User: How can an antibody grip a surface that mixes carboxylates, which are costly to strip of water, with histidines, cysteines and tyrosines? The target is a Clostridium heavy-metal-associated domain protein.

Target: MKTKITVNGMSCMHCVNHVKECLSEFENVKSVEVDLDSKTAIVESEDKLDQDKVKTALDDYGYEAVAFEEI

Starting Fv: VH: QVQLVESGGGVVQPGRSLRLSCAASGFTFSKYFMHWVRQAPGKGLEWVAVILRYGSKQYYTDSVKGRFTISRDNSKNTLYLQMNTLRAEDTAVYYCARIDLDKEDPYIIYFDVWGKGTTVTVSS VL: DIQMTQSPSSLSASVGDRVTITCRASQSEIGSLNWYQQKPGKAPKLLIYAASTLYSGVPSRFSGSGSGTDFTLTISSLQPEDFATYYCQQAYLDSTTFGGGTKVEIK

Modelled complex:
């Protein structure tokens, strides 16, 4: 399944790489695509993402997940 | 008053270990990234390591990878540096530092608060 | 690795002098460019961040300029409390490099 996550705090390619690294470390995640211009990540996963755990993991880097949209 | 205070430095032989501590006060410690920076006698500043807010991720300079471990205990407002397999070139004053979070652009990174330093001497 | 070459390594100056310190990066993508002051036996203090932004409480005689690979710290009129060592820094969250330092001494 695919989830579109809107992430505040991404302003450069280093931020994109951090978000990709962070989300890719979840064991049910198959792929992550991050778009700096739209400030979104598209995550392909086996199961529905645990939104609270994703928010906490991104907040560890100082990023804020503000929306989750199944697509 | 925002303050960082390092401790745990000392004189040790090569190959031995030391653990440094940095006590934080006057701010919400768990919201800040924390760094170690060192300075060899008569030399410049060298960044050592960073740990994220909740400690899930750490990054190190190449010369300390596999030997040093940065960690934090947010319930005690304390940052740590475990230094194993110490070498003569690790001799330095070790500072802890935090990144300023009051700025609008999170891409802008700088150390706004530094501790006083603790001295590590590695000699036979 | 990004290298920061700072020059001069030392200089002698008198109170009232205009002092200029340069910092050159080995590449143009370096993150933040910052300047710190350090006095003997003390921790560094932030002066300038993002190449040209004066940190709160820092005297206006300090200014920063530059872009790309070449950056400059200027002290417009040196004061007795400005005799110190100055460091530039390039910074990303996950890695950072300091210049070698410039010692400003009394002439």
């Amino acid at each position: 399944m695919k989830t579109k996550i809107t992430v505040n705090g991404m302003s450069c390619m280093h931020c994109v790489n951090h978000v990709k690294e962070c989300l890719s470390e979840f064991e049910n995640v198959k792929s992550v695509e991050v778009d700096l211009d739209s400030k979104t990540a598209i995550v392909e996963s086996e199961d529905k993402l645990d939104q609270d755990k994703v928010k906490t993991a991104l907040d560890d880097y100082g990023y804020e997940a503000v929306a989750f949209e199944e697509i | 008053q925002v303050q960082l205070v390092e401790s745990g430095g000392g004189v040790v032989q090569p190959g031995r270990s030391l653990r440094l501590s940095c006590a934080a006060s006057g701010f919400t410690f768990s919201k800040y990234f924390m760094h170690w920076v060192r300075q060899a006698p008569g030399k410049g500043l060298e960044w050592v390591a960073v740990i994220l807010r909740y400690g899930s991720k750490q990054y190190y300079t190449d010369s300390v990878k596999g030997r040093f471990t940065i960690s934090r205990d947010n319930s005690k407002n304390t940052l740590y540096l475990q230094m194993n397999t110490l070498r003569a070139e690790d001799t330095a004053v070790y500072y802890c530092a935090r990144i300023d979070l009051d700025k609008e652009d999170p891409y802008i990174i700088y150390f706004d608060v530094w501790g006083k330093g603790t001295t590590v001497t590695v000699s036979s | 690795d990004i290298q920061m070459t700072q020059s001069p390594s030392s200089l002698s100056a008198s109170v009232g002098d205009r002092v200029t310190i340069t910092c050159r990066a080995s590449q143009s993508e370096i993150g933040s460019l910052n300047w710190y002051q350090q006095k003997p036996g003390k921790a560094p203090k932030l002066l300038i961040y993002a190449a040209s932004t004066l940190y709160s409480g820092v005297p206006s005689r300090f200014s920063g300029s530059g872009s790309g690979t070449d950056f400059t710290l200027t002290i417009s009129s040196l004061q007795p409390e400005d005799f110190a060592t100055y460091y530039c820094q390039q910074a990303y969250l996950d890695s950072t490099t300091f210049g070698g330092g410039t010692k400003v001494e009394i002439k």

Reply: Covered carboxylates generally need hydrogen-bond donors, while rings offer packing surfaces. Here, heavy-chain CDR2 meets target D59, D60, Y61, E21 and E25, while the CDR3 loops reach target G9, C12, H14 and H18. Numbering is sequential along each chain. All structures and effects are computed predictions for the interface, not measurements.

User: What does heavy-chain F33->Y/G55->D/Y59->N do?

Reply: It brings a large predicted loss. Heavy-chain F33 rests against target Y61 in the template, the best design so far, and heavy-chain Y59 hydrogen-bonds to target E21 and Y61. The variant has no reliable pose, but asparagine may fall short, and the new aspartate may repel target D60.

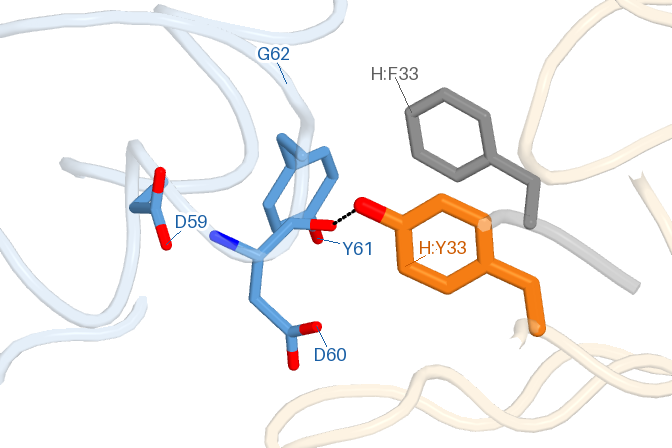
Heavy-chain F33->Y near target D60 and Y61, with the old side chain gray, the new orange and target residues blue. The close-ups each come from a single predicted structure, whose polar contacts are dashed; the discussion ignores those that don't recur across predictions.

User: And heavy-chain G55->N/Y59->N/P106->T?

Reply: The modelled interaction gets much weaker. The same hydrogen-bonding tyrosine goes, along with the proline touching target G9. With no dependable pose, the new contacts are unknown.

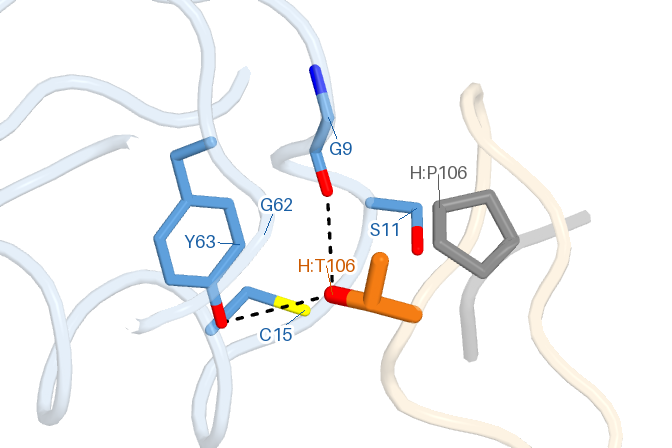
Heavy-chain P106->T near target G9 and S11.

User: What about heavy-chain L52->E/Y54->R/K57->L?

Reply: The predicted effect is strongly negative, and placement is uncertain. Leucine cannot replace the lysine's salt bridges to target E21 and E25, and glutamate probably sits poorly beside target D60.

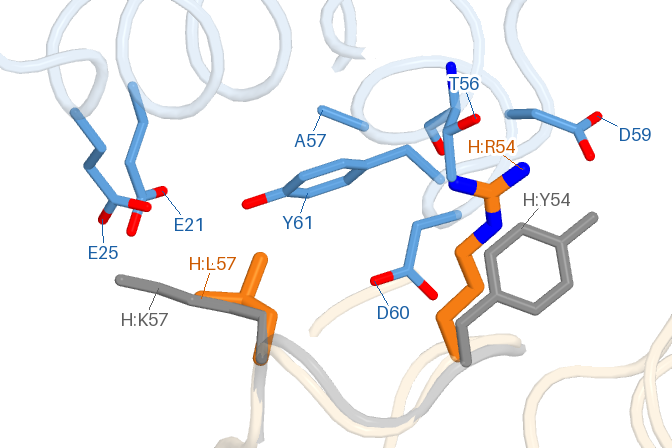
Heavy-chain Y54->R/K57->L laid onto the template's pose, near target E21, E25, D59 and D60.

User: How does heavy-chain L52->S/Y54->F with light-chain L93->I fare?

Reply: This round gives a predicted loss. Serine gains a hydrogen bond to target D60 but gives up packing against target Y61. Phenylalanine preserves the tyrosine's packing yet lacks the hydroxyl for bonding to target D59. Either could matter.

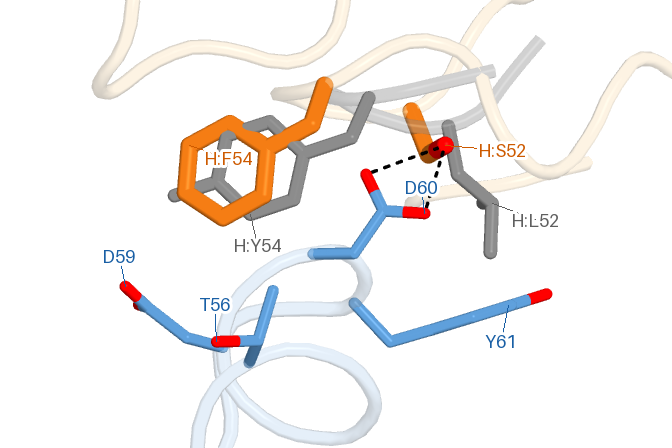
Heavy-chain L52->S/Y54->F beside target D59, D60 and Y61.

User: And heavy-chain Y54->S with light-chain Y92->L/L93->G?

Reply: A large predicted loss follows, without a trustworthy pose. The template's two tyrosines cover target T56, D59, D60 and H14, and smaller residues plausibly leave those surfaces exposed.

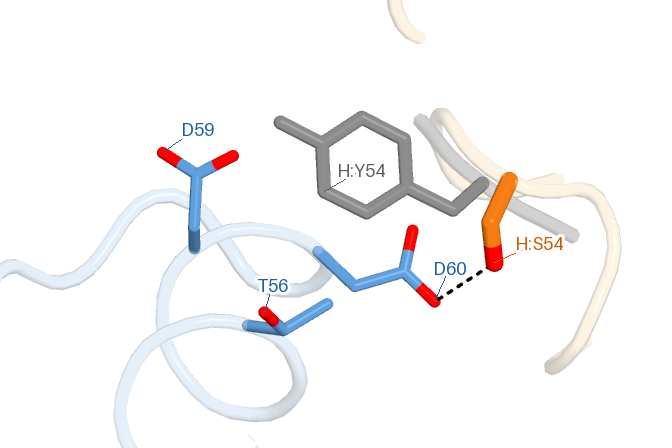
Heavy-chain Y54->S beside target T56, D59 and D60.

User: What of heavy-chain G55->S/S56->N with light-chain Y92->N?

Reply: The modelled interaction weakens sharply. The mutations replace a serine bonded to target D60, its flexible glycine neighbour, and a ring against target H14. The new arrangement is too uncertain to reveal a cause.

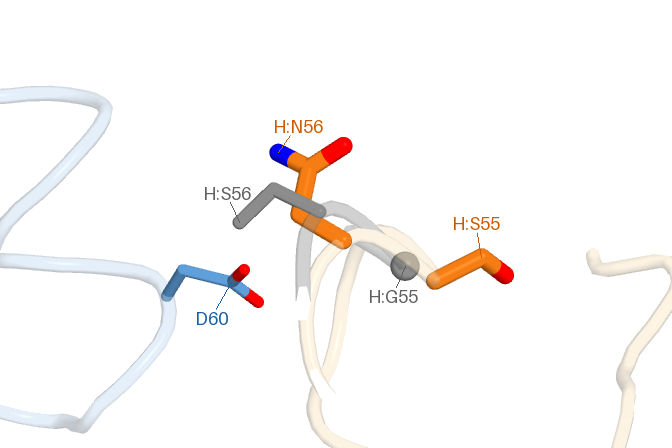
Heavy-chain G55->S/S56->N beside target D60.

User: And heavy-chain Y54->N/S56->H/Y59->L?

Reply: Its predicted effect is very negative. The original side chains hydrogen-bond to target D59, D60, E21 and Y61. Disturbing that network may explain why no convincing pose emerges.

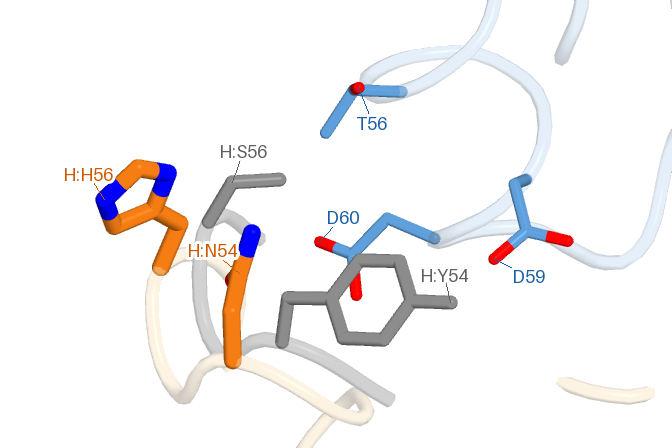
Heavy-chain Y54->N/S56->H near target T56, D59 and D60.

User: How about heavy-chain Y54->F with light-chain Y92->P/L93->I?

Reply: The predicted loss is large, and the pose unresolved. Two mutations recur from the milder fourth round, casting suspicion on proline, which removes the ring against target H14 and constrains the backbone. That comparison doesn't isolate it, though.

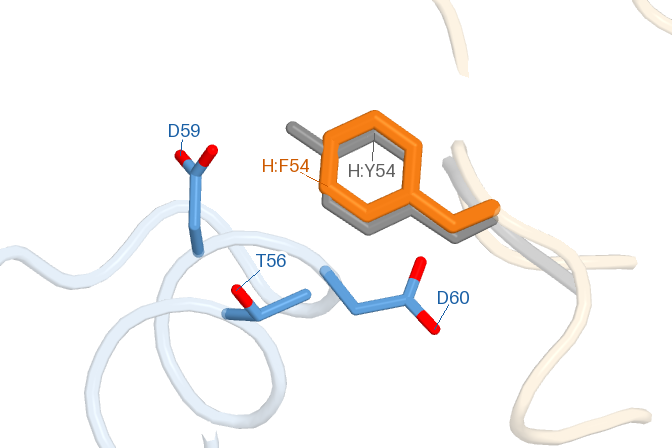
Heavy-chain Y54->F near target T56, D59 and D60.

User: What happens with heavy-chain S56->F/K57->H and light-chain Y92->W?

Reply: The modelled interaction gets stronger. Phenylalanine trades serine's side-chain hydrogen bond for packing against target T56 and D60. Histidine replaces lysine's salt bridges with hydrogen bonds to target E25 and D60, and the backbones of heavy-chain G55 and H57 now also bond to that aspartate. Tryptophan maintains contact with target H14. Enclosing the aspartate among donors may be what helps. All three mutations enter the template.

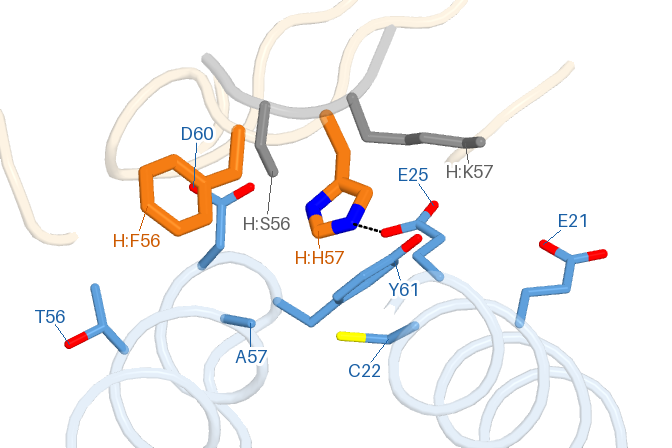
Heavy-chain S56->F/K57->H near target E25, T56, D60 and Y61.

User: And heavy-chain F33->I/L52->F/F56->I?

Reply: This is a predicted gain, and all three carry forward. Heavy-chain I33 only grazes target Y61, while heavy-chain F52 lies against target D60 and Y61, as leucine does. Heavy-chain I56 retains the contacts with target T56 and D60. Redistributing bulk may improve the fit, but the contacts alone don't explain it.

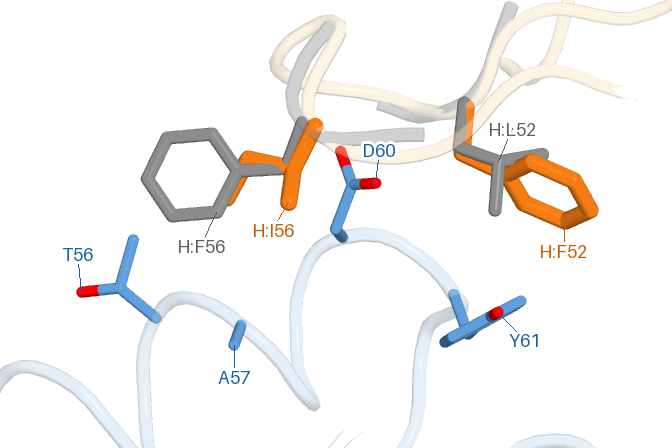
Heavy-chain L52->F/F56->I beside target T56, D60 and Y61.

User: What about heavy-chain F52->L/H57->K with light-chain W92->Y?

Reply: These reversions make the modelled interaction far weaker. Lysine regains both salt bridges but loses histidine's side-chain bond to target D60 and its packing against target C22 and Y61. Tyrosine lacks the contact tryptophan makes with target C12 in this template. Close fit seems to outweigh charge pairing here.

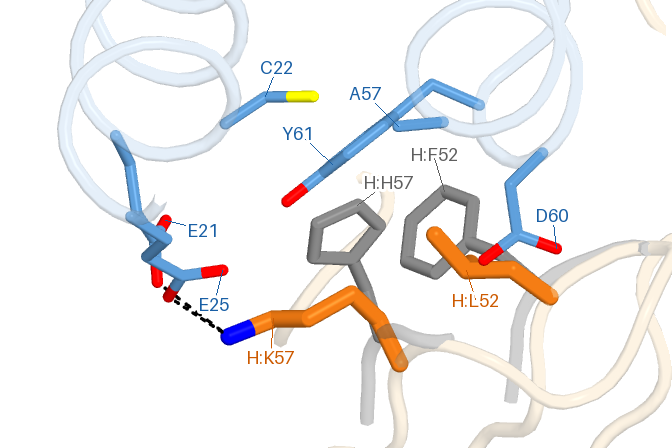
Heavy-chain F52->L/H57->K near target E21, E25, D60 and Y61.

User: And heavy-chain I33->P/F52->P with light-chain S95->V?

Reply: The predicted effect is heavily negative. Neither proline packs against target Y61, and valine merely brushes target H14. Heavy-chain R53 also loses bonds to the backbone of target D59 and D60, suggesting a distorted loop.

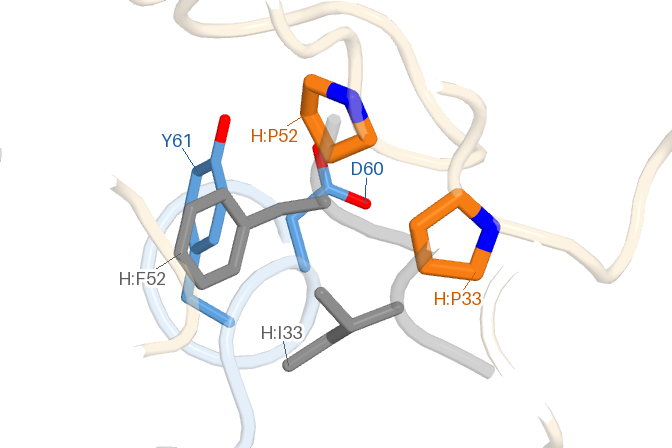
Heavy-chain I33->P/F52->P near target D60 and Y61.

User: How does heavy-chain P106->I with light-chain L93->I/D94->N do?

Reply: It produces a large predicted loss. Heavy-chain residue 106 shifts from target S11 to G62 and Y63, and light-chain residue 94 exchanges bonds to target H14 and H18 for one to E21. Heavy-chain R53 and G55 lose backbone bonds to target D60, so the binder may sit differently.

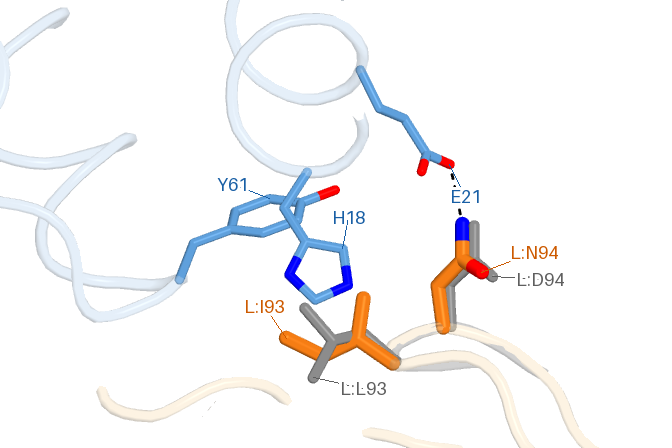
Light-chain L93->I/D94->N near target H18, E21 and Y61, with the old binder laid onto the new pose.

User: And heavy-chain F52->L/H57->K with light-chain W92->D?

Reply: The modelled interaction becomes much weaker. Aspartate bonds to target H14 and H18, but light-chain D94 loses those same partners, and tryptophan's contact with target C12 disappears. Lysine pairs with target E25, apparently without making up for histidine's fit against target C22 and D60.

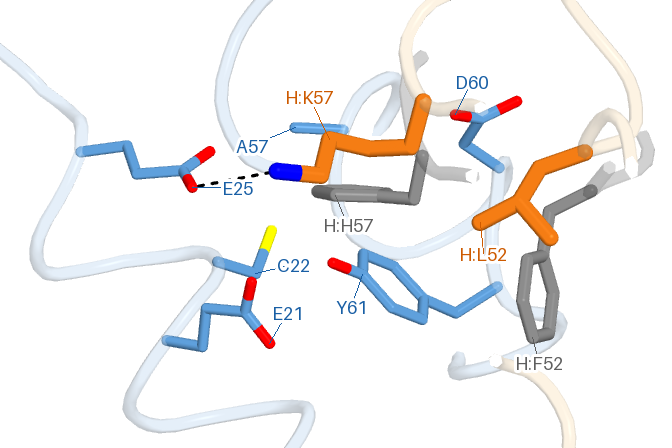
Heavy-chain F52->L/H57->K beside target C22, E25, D60 and Y61.

User: What does heavy-chain F52->H/Y54->W/Y107->D give?

Reply: A steep predicted loss. Histidine keeps phenylalanine's partners, but tryptophan loses target T56, and aspartate gives up target S11 while reaching C15. Heavy-chain Y59 also releases target E21. These losses may add up.

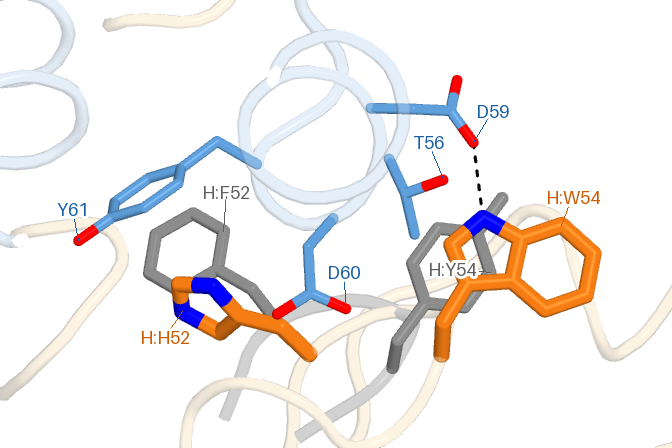
Heavy-chain F52->H/Y54->W near target T56, D59, D60 and Y61.

User: And heavy-chain Y59->K/Y107->W with light-chain W92->H?

Reply: The predicted effect is negative. Lysine scarcely reaches target E21, forfeiting tyrosine's hydrogen bonds, and histidine retains target H14 but not C12. The new tryptophan adds packing against target C15, seemingly too little to compensate.

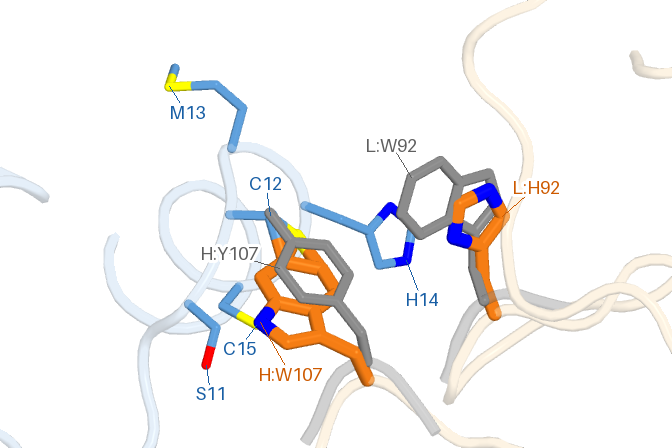
Heavy-chain Y107->W and light-chain W92->H near target S11, C12, H14 and C15.

User: Which design comes out best, and what does this target want?

Reply: The best carries heavy-chain F33->I/L52->F/S56->I/K57->H and light-chain Y92->W. Its modelled interaction is far stronger than the starting design's, with moderate confidence in the interface.

Its sequence: VH: QVQLVESGGGVVQPGRSLRLSCAASGFTFSKYIMHWVRQAPGKGLEWVAVIFRYGIHQYYTDSVKGRFTISRDNSKNTLYLQMNTLRAEDTAVYYCARIDLDKEDPYIIYFDVWGKGTTVTVSS VL: DIQMTQSPSSLSASVGDRVTITCRASQSEIGSLNWYQQKPGKAPKLLIYAASTLYSGVPSRFSGSGSGTDFTLTISSLQPEDFATYYCQQAWLDSTTFGGGTKVEIK

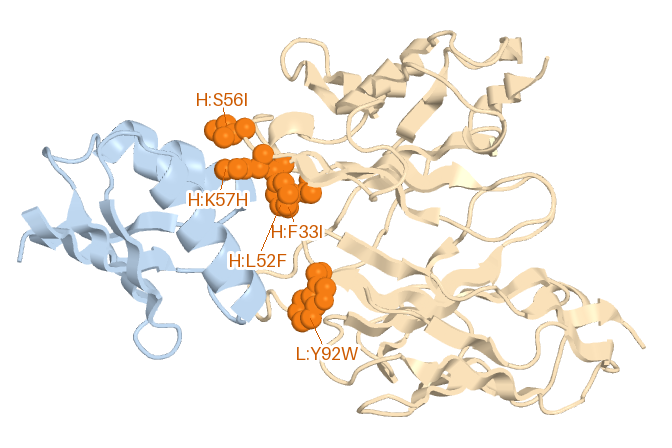
The final complex, with the target pale blue, the binder pale orange and mutated side chains as orange spheres.

The predictions favor a heavy-chain CDR2 that surrounds target D60 with backbone hydrogen bonds and packing. On the heavy chain, that means phenylalanine at 52, arginine at 53 and tyrosine at 54 for target D59, glycine at 55, a hydrophobic residue at 56, histidine at 57 for target E25 and D60, and tyrosine at 59 for target E21 and Y61. Nearby, they favor heavy-chain P106 and Y107 around target S11, light-chain W92 across target C12 and H14, and light-chain L93 and D94 at target H18.

They disfavor new prolines in these loops, shrinking the contacting tyrosines, and trading well-fitted rings for lysine just because the site is acidic. Since every round combines mutations, each single-position preference remains an inference.